The target is ABC-three component system middle component 2, from Curtobacterium.

Target sequence: MRLLGTGLEASLRVMVALDVLQPERHSIDDLMVFDHLCMHSADFDGPESLHPALPLRAADLGARRAQVRTAVELLAHRGLAQLHPAADSIQVMAGLNTRSVVASLRASYLRDYRVRADWVRDGEFISTPERTSATLRDIVSTWSTIEGSIDDSD

Starting binder sequence: SKLLDAVKKILEKYKDDDIPSVMGKVMKAINKYIEEVEEEDVDEEEITEDVLDAIVITFNYLDDQQ

Predicted complex (target, then binder):
């Protein structure tokens, strides 16, 4: 299967992430960070990355957060995610049938994503809000390093 | 939609096949659908919804056949 645009691919990745993370409840920011590490795991001493390292800017965080929020909404509408309101966030977990649906899929991309997702879960990168914030700062630091390398003509 | 029609035909034609085999055929039909809609002015969110519907409908149908 050829990689699609961001909407469908992101929805399938988030579904697998929720399956791996269940029964934990996570914010949109948690899932954004989790997904980033899965795609770029080699940057954090994990397995080979699924996606090439590309320079990102602060404006791209908003777009990534929105992509994950849309994915969660589409999944929740179909029972593949559950939404639990909290005081200052919406918490997300896998739906009742999410594991069974994921187990039925045979796409190699999702199997490769699952390997990374297991690694990210085991690393506890999003186990607390403080860990999520620290991990996000590490991600942003990586972007600054990549941006500097690209601008080597100066 | 054209995708859901194709999925229904796959489910009827291959109703005796195992779930992974049928799901593989559904994923192939999804890829073909995506190629076709890229040539049309179709909303990406609508494409995503159609694909997720196809997956869920297929799973529910095959689970009922078990």
């Amino acid at each position: 299967m050829r990689l699609l645009g961001t909407g469908l691919e992101a929805s399938l990745r988030v579904m697998v992430a929720l399956d791996v993370l269940q029964p934990e409840r996570h914010s949109i920011d948690d899932l954004m960070v989790f997904d980033h590490l899965c795609m770029h795991s080699a940057d954090f001493d994990g397995p080979e990355s699924l996606h090439p390292a590309l320079p990102l800017r602060a404006a791209d965080l908003g777009a990534r957060r929105a992509q994950v929020r849309t994915a969660v909404e589409l999944l929740a509408h179909r029972g593949l995610a559950q939404l639990h309101p909290a005081a200052d966030s919406i918490q997300v977990m896998a739906g009742l049938n999410t594991r069974s649906v994921v187990a039925s899929l045979r796409a190699s991309y999702l199997r490769d994503y699952r390997v990374r997702a297991d690694w990210v879960r085991d690393g506890e990168f999003i186990s607390t809000p403080e860990r999520t914030s620290a991990t996000l700062r590490d991600i942003v630091s990586t972007w600054s390093t990549i941006e500097g390398s690209i601008d080597d003509s100066d | 939609s054209k995708l859901l029609d194709a999925v229904k035909k796959i489910l009827e034609k291959y109703k005796d096949d195992d779930i992974p085999s049928v799901m593989g055929k559904v994923m192939k039909a999804i890829n073909k659908y995506i190629e076709e809609v890229e040539e049309e002015d179709v909303d990406e969110e609508e494409i995503t919804e159609d694909v997720l519907d196809a997956i869920v409908i297929t799973f529910n149908y095959l689970d009922d056949q078990q």

All structures and binding outcomes described here are computational predictions, not measurements.

## Mutant 1: V42L

The predicted call on V42L is better than the starting design. Neither valine nor leucine at this binder loop position holds a steady contact, but the pose shifts. The binder's Met27 gains packing on target Ser104, and its Asn31 hydrogen-bonds to that residue's backbone and lies against target Leu105. Binder Pro20, Met23 and Thr48 lose contact with target Arg106, Leu105 and Leu74, respectively. The benefit therefore seems indirect. This mutant becomes the template, the best design so far, on which further mutations are made.

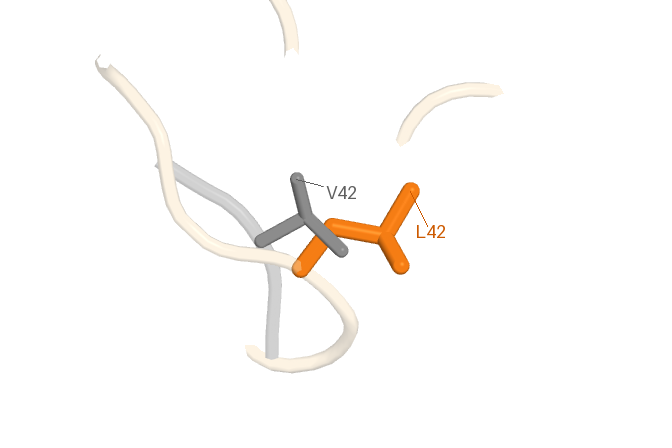
V42L with the old binder overlaid on the new pose, old side chain gray and new orange; target residues, blue in the close-ups, are too distant to appear here. The close-ups each come from a single predicted structure, whose polar contacts are dashed; the description keeps to bonds found in a majority of the models.

## Mutant 2: E44P/Q65N

With the template as the baseline, E44P/Q65N greatly raises predicted affinity. The binder's Glu44 rests on target Thr6 and Gly7 and hydrogen-bonds to the Gly7 backbone, whereas Pro44 only grazes target Leu4. Binder position 65 has no lasting contact either way. The contacts do not explain the gain. Proline may stiffen the loop, but neither mutation is tested alone. Both enter the template.

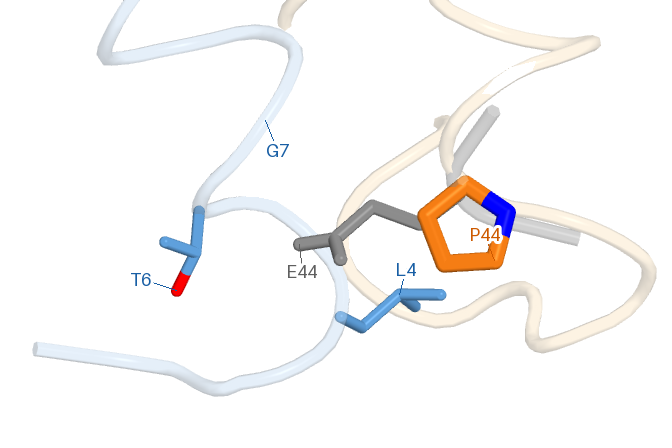
E44P beside target Leu4, Thr6 and Gly7.

## Mutant 3: I34E/E49K

With I34E/E49K in place, the binder is predicted to fall far short of the template, and no reliable complex is modelled. In the template, binder Ile34 packs against target Leu12, while binder Glu49 lies on target Leu74 and Arg78 and forms a salt bridge with the arginine. The mutant puts a charge against a hydrophobic side chain and a positive residue against Arg78. Either could be responsible.

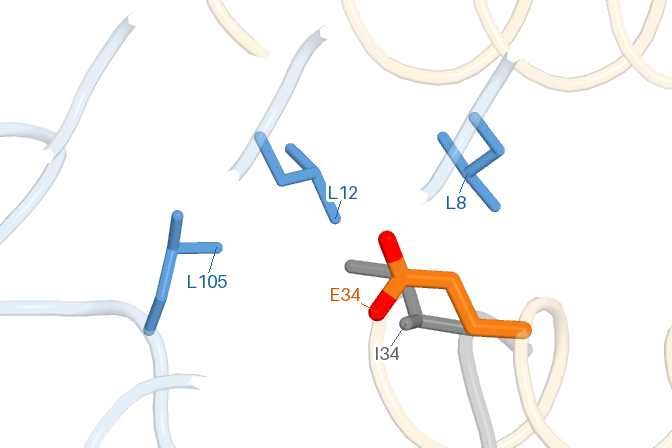
I34E overlaid on the template's pose, with target Leu8, Leu12 and Leu105.

## Mutant 4: E49S

As for E49S, this binder is expected to hold the target more loosely than the template does. Its Ser49 still hydrogen-bonds to target Arg78, but the salt bridge and the packing on target Leu74 and Arg78 are gone. This single mutation suggests that a short polar group cannot replace glutamate's reach and charge.

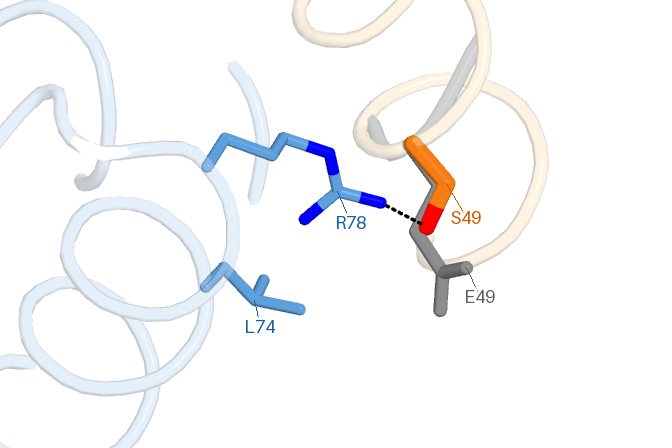
E49S with target Leu74 and Arg78.

## Mutant 5: P44V/L52M

For P44V/L52M, the predicted call is much worse, with no dependable placement on the target. The template's Leu52, on helix 3, nestles among target Leu74, Leu75 and Arg78, and its Pro44 only brushes target Leu4. Methionine is also hydrophobic, but being longer and unbranched it may fill that space poorly. Valine may also loosen the loop, and the two effects cannot be separated.

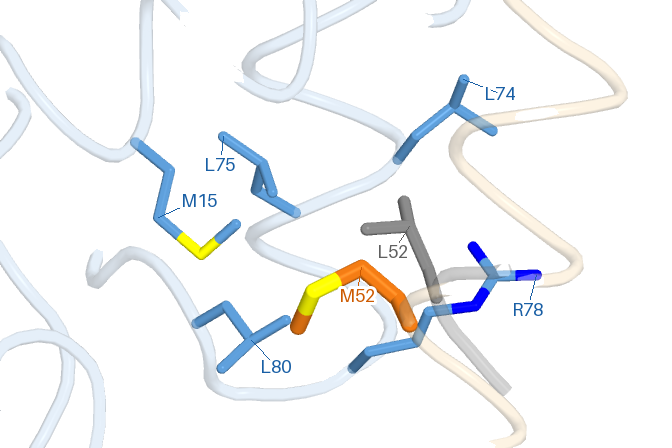
L52M overlaid on the template's pose, with target Met15, Leu74, Leu75, Arg78 and Leu80.

## Mutant 6: M27Q/V56Y

Relative to the template, M27Q/V56Y sharply lowers predicted affinity and leaves the binding mode uncertain. Before mutation, binder Met27 sits against target Ser104 and binder Val56 against target Arg78. Glutamine makes the first position more polar, and tyrosine adds a large ring at the second. Weaker packing, crowding or both could account for the result.

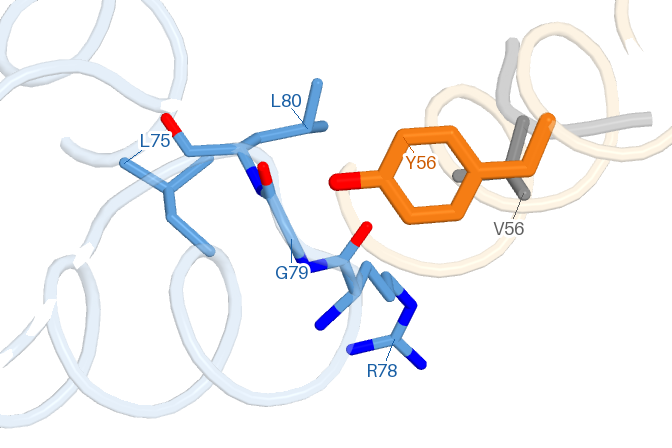
V56Y overlaid on the template's pose, with target Leu75, Arg78, Gly79 and Leu80.

## Mutant 7: N31Q

Carrying N31Q, the binder is predicted to underperform the template badly, and its position on the target is unresolved. The template's Asn31, on helix 2, hydrogen-bonds to the backbone of target Ser104 and Arg106 and packs against target Leu105 and Arg106. Glutamine offers the same amide one methylene farther out. Backbone partners have little freedom to adjust, so the extra length probably puts the amide out of register.

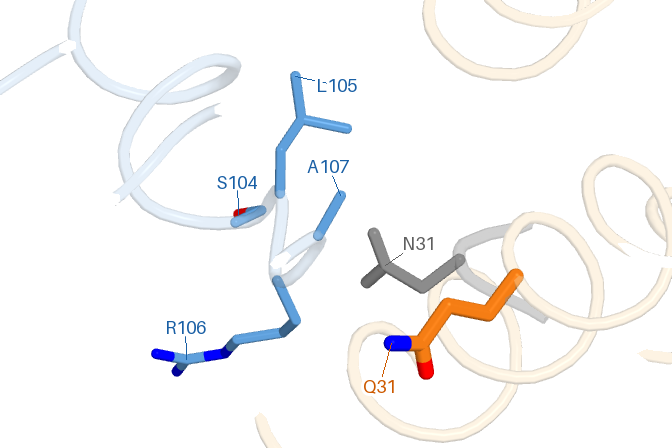
N31Q overlaid on the template's pose, with target Ser104, Leu105, Arg106 and Ala107.

## Mutant 8: E49P/F59R

The E49P/F59R binder is expected to bind far more loosely than the template, and it yields no trustworthy complex. Proline removes the carboxylate that pairs with target Arg78 and is likely to distort the binder's helix 3. Farther along that helix, arginine replaces the Phe59 ring that covers target Ser100 and Val101, bringing charge to a nonpolar contact. Both are plausible causes.

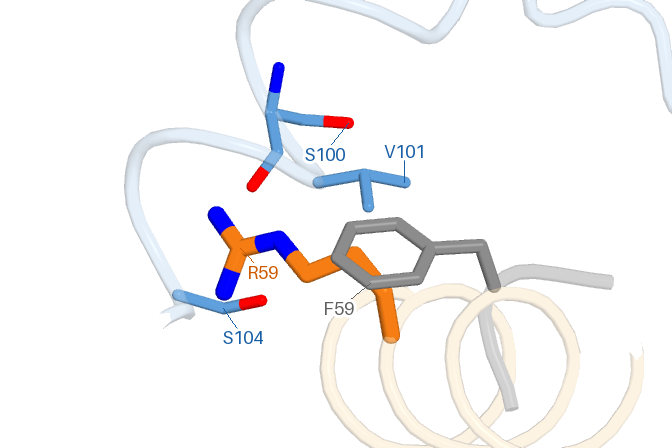
F59R with target Ser100, Val101 and Ser104.

## Mutant 9: I34W/D53Y

The computed call on I34W/D53Y is far worse, without a well-defined bound pose. In the template, binder Ile34 meets target Leu12 and binder Asp53 forms a salt bridge with target Arg78. Tryptophan keeps position 34 hydrophobic but may be too bulky, while tyrosine removes the charge at 53. The pair does not reveal which matters more.

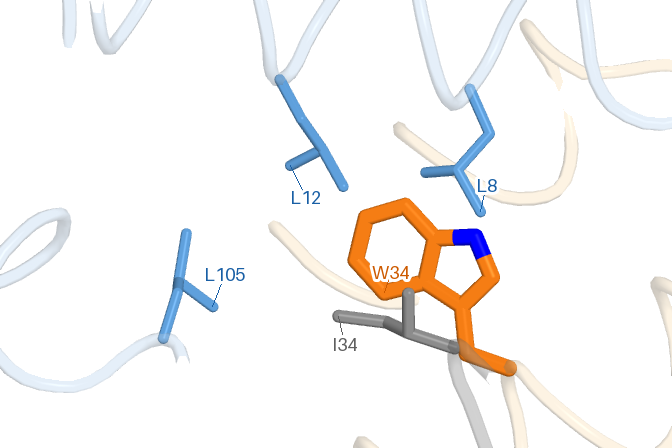
I34W overlaid on the template's pose, with target Leu8, Leu12 and Leu105.

## Mutant 10: E35R

Against the template baseline, E35R lowers predicted affinity steeply. Binder Glu35 only skims target Arg106 and Ala107, and Arg35 makes no stable contact, yet the pose moves. Binder Met27 leaves target Ser104, and binder Asn31 loses its hydrogen bond to the Ser104 backbone and its packing on target Leu105. New contacts from binder Met23, Ile55 and Val56 to target Ser104, Leu105 and Leu80, respectively, apparently do not compensate. Repulsion from target Arg106 may drive the shift, showing how a peripheral charge could affect the whole interface.

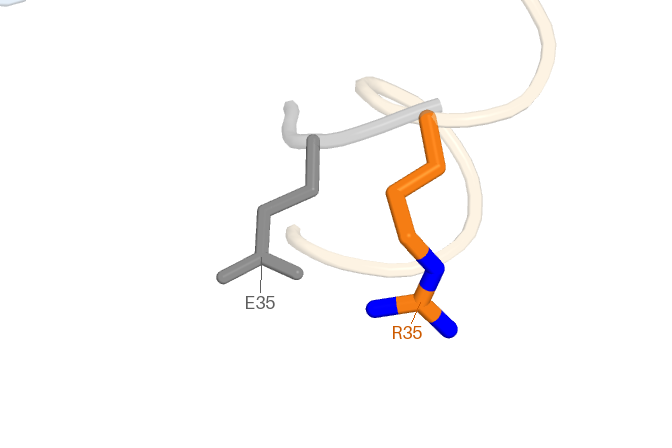
E35R with the old binder overlaid on the new pose and no target residue near enough to draw.

## Mutant 11: E38D/D53A

With E38D/D53A in place, the binder is predicted to trail the template by a wide margin, with no credible docking. The template has salt bridges from its Glu38 to target Arg2 and from its Asp53 to target Arg78. Aspartate keeps the first charge but shortens its reach, and alanine removes the second. Both mutants that replace Asp53 fare poorly, although neither isolates it.

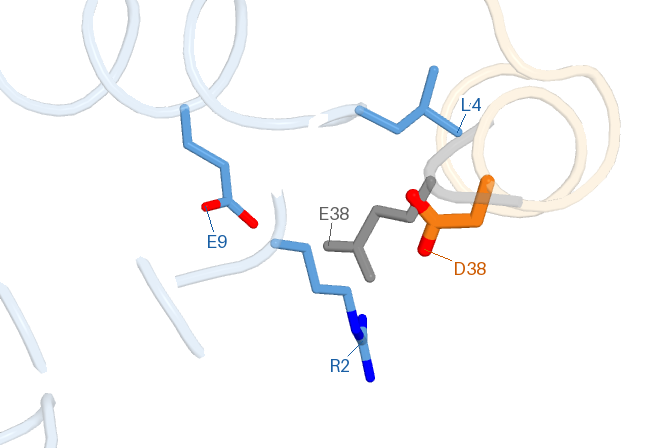
E38D overlaid on the template's pose, with target Arg2, Leu4 and Glu9.

## Mutant 12: E35N/E49Q

Turning to E35N/E49Q, this binder is modelled as binding more loosely than the template. Its Asn35 touches target Arg106 and Ala107 as lightly as the glutamate does. Its Gln49 still leans on target Arg78 but loses the salt bridge and the contact with target Leu74. Since glutamine is about glutamate's size, this agrees with E49S in pointing to charge at position 49, though E35N may contribute.

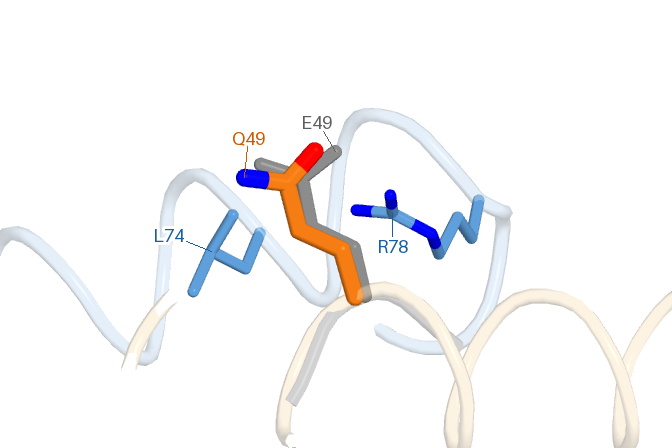
E49Q with target Leu74 and Arg78.

## Mutant 13: E35Q/V51M

E35Q/V51M draws a predicted call of much worse, and the complex cannot be modelled with confidence. The template's Val51 packs on target Leu8, where a longer methionine may not fit. E35Q removes a negative charge from the binder near target Arg106. Crowding is a reasonable explanation, but the lost charge cannot be ruled out.

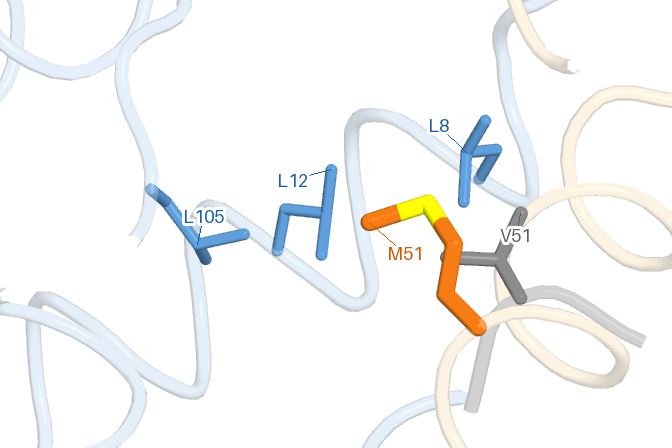
V51M overlaid on the template's pose, with target Leu8, Leu12 and Leu105.

## Mutant 14: N31E/E38D

Compared with the template, N31E/E38D greatly lowers predicted affinity, and no convincing bound arrangement emerges. Glutamate is longer than the binder's Asn31 and cannot donate hydrogen bonds to the target backbone at Ser104 and Arg106. Binder Asp38 may again fall short of target Arg2. The result fits the sensitivity seen with N31Q, although the blame here could be shared.

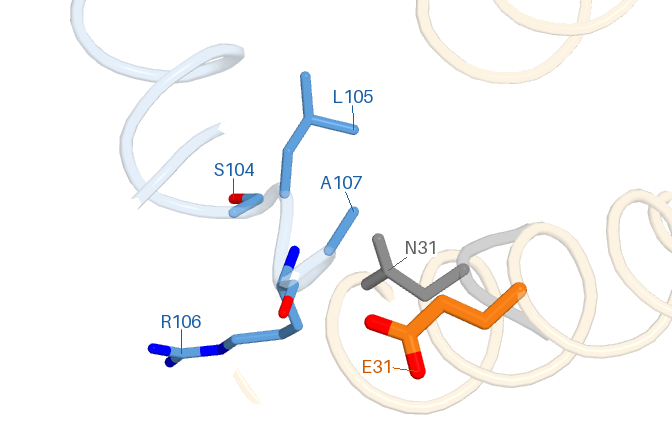
N31E overlaid on the template's pose, with target Ser104, Leu105, Arg106 and Ala107.

## Mutant 15: K2E/E38I

With K2E/E38I in place, the binder is predicted to outperform the template by a wide margin. Binder position 2, on helix 1, makes no persistent contact as either residue. Ile38 gives up the glutamate's salt bridge with target Arg2 and instead packs on target Glu9 and Tyr109. Binder Asp41 now engages Arg2 through a salt bridge and a backbone hydrogen bond, and binder Val37 gains packing on target Leu8.

The binder thus seems to add nonpolar contact and remove an acid near target Glu9 while still supplying Arg2 with a partner. The contacts point toward E38I, but K2E is not tested separately. Both mutations join the template.

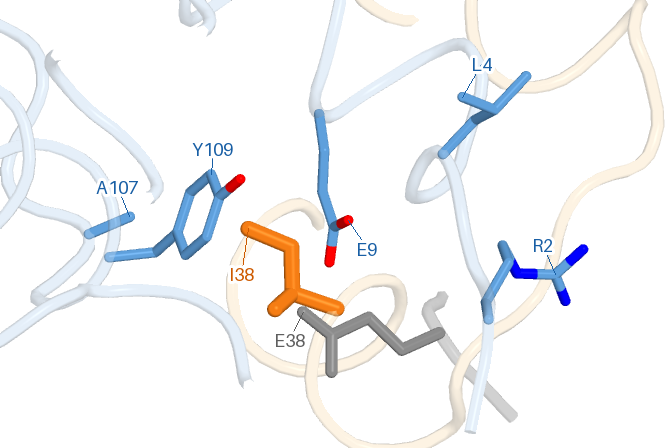
E38I with target Arg2, Leu4, Glu9, Ala107 and Tyr109.

## Mutant 16: T48I/E49S

The T48I/E49S binder is expected to bind much more loosely than the new template. Its Ile48 keeps the packing on target Gly7 and Leu8 but lacks the hydroxyl with which threonine can hydrogen-bond to the Leu8 backbone. Its Ser49 loses the salt bridge and hardly reaches target Arg78. E49S alone cost less on the earlier template, which suggests that the threonine matters too, although the backgrounds differ.

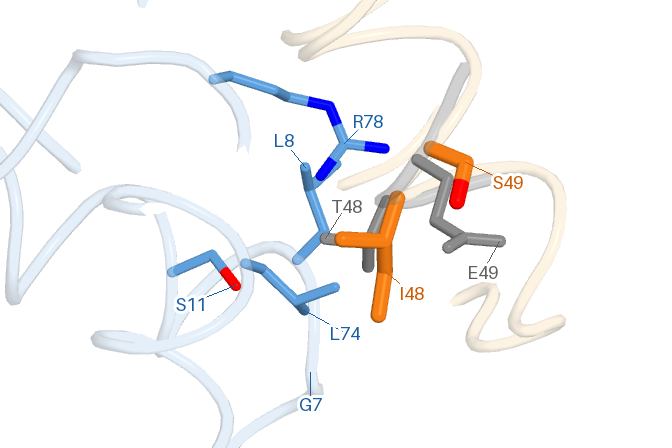
T48I/E49S with target Gly7, Leu8, Ser11, Leu74 and Arg78.

## Mutant 17: L42I/I55L

For L42I/I55L, the predicted call is essentially no difference. Binder position 42 only grazes target Thr6 as either isomer. Binder Leu55 keeps the contact with target Val101 and adds target Leu105, while binder Glu35 loses a hydrogen bond to the backbone of target Ser108. These changes may offset each other, or each may be minor. The template is unchanged.

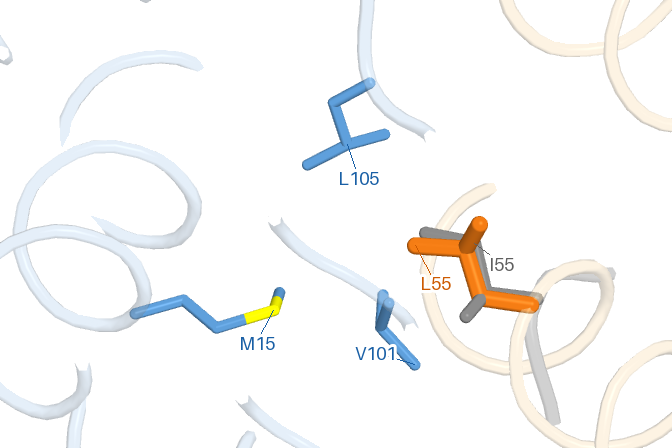
I55L with target Met15, Val101 and Leu105.

## Mutant 18: D43N

With the template as the baseline, D43N lowers predicted affinity. The binder's Asp43 packs on target Arg2 and Thr6, forms a salt bridge with Arg2 and hydrogen-bonds to the backbone of target Gly7. Asn43 instead hydrogen-bonds to Thr6 and packs on Thr6 and target Leu8. Elsewhere, binder Glu35 gains a hydrogen bond to target Ser108 and binder Glu49 gains packing on target Leu74, but binder Asp63 loses its hydrogen bond to target Asn97. Because the two side chains are so alike in shape, the missing charge near Arg2 is the likely cause.

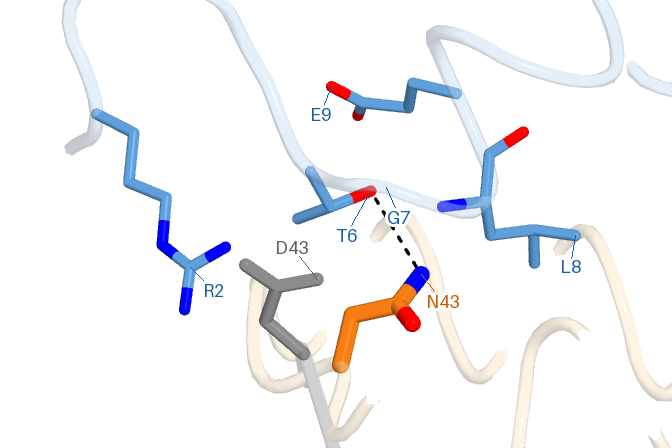
D43N with target Arg2, Thr6, Gly7, Leu8 and Glu9.

## The final design and what the target favors

The best design is mutant 15, which carries K2E/E38I/V42L/E44P/Q65N. It is predicted to bind far better than the starting design, with a confidently modelled interface.

Final binder sequence: SELLDAVKKILEKYKDDDIPSVMGKVMKAINKYIEEVIEEDLDPEEITEDVLDAIVITFNYLDDNQ

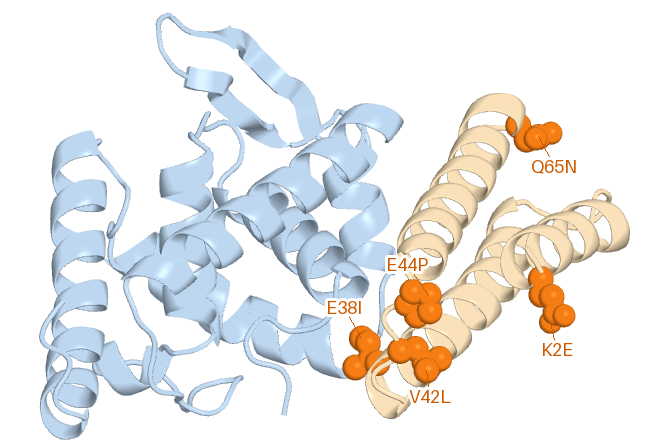
The whole final complex, with the target pale blue, the binder pale orange and side chains that differ from the start as orange spheres.

The predictions favor a binder that presents helix 2, helix 3 and the loop between them, with hydrophobic side chains of well-matched size. Binder Val37 and Val51 meet target Leu8, Ile34 meets target Leu12, and Ile38 lies on target Glu9 and Tyr109. Binder Leu52 and Val56 cover the target's Leu74, Leu75 and Arg78 patch, while Met27, Ile55 and Phe59 cover its Ser100, Val101 and Ser104. Leucine appears acceptable at 55. Larger or more polar replacements in this group generally fare poorly, though always in paired mutations.

The target's arginines favor acidic partners: binder Glu49 and Asp53 for Arg78, and binder Asp41 and Asp43 for Arg2. Single mutations support Glu49 and Asp43 most directly. The target's exposed backbone favors short, precisely placed polar groups, namely binder Asn31 at Ser104 and Arg106 and, less certainly, binder Thr48 at Leu8. In the binder's loop, Leu42 and possibly Pro44 seem to help indirectly.

The changes to avoid, according to the predictions, are lengthening Asn31, neutralizing the acids at 43 and 49, putting a positive charge at 35 near target Arg106, and probably adding bulk or charge to the hydrophobic contacts.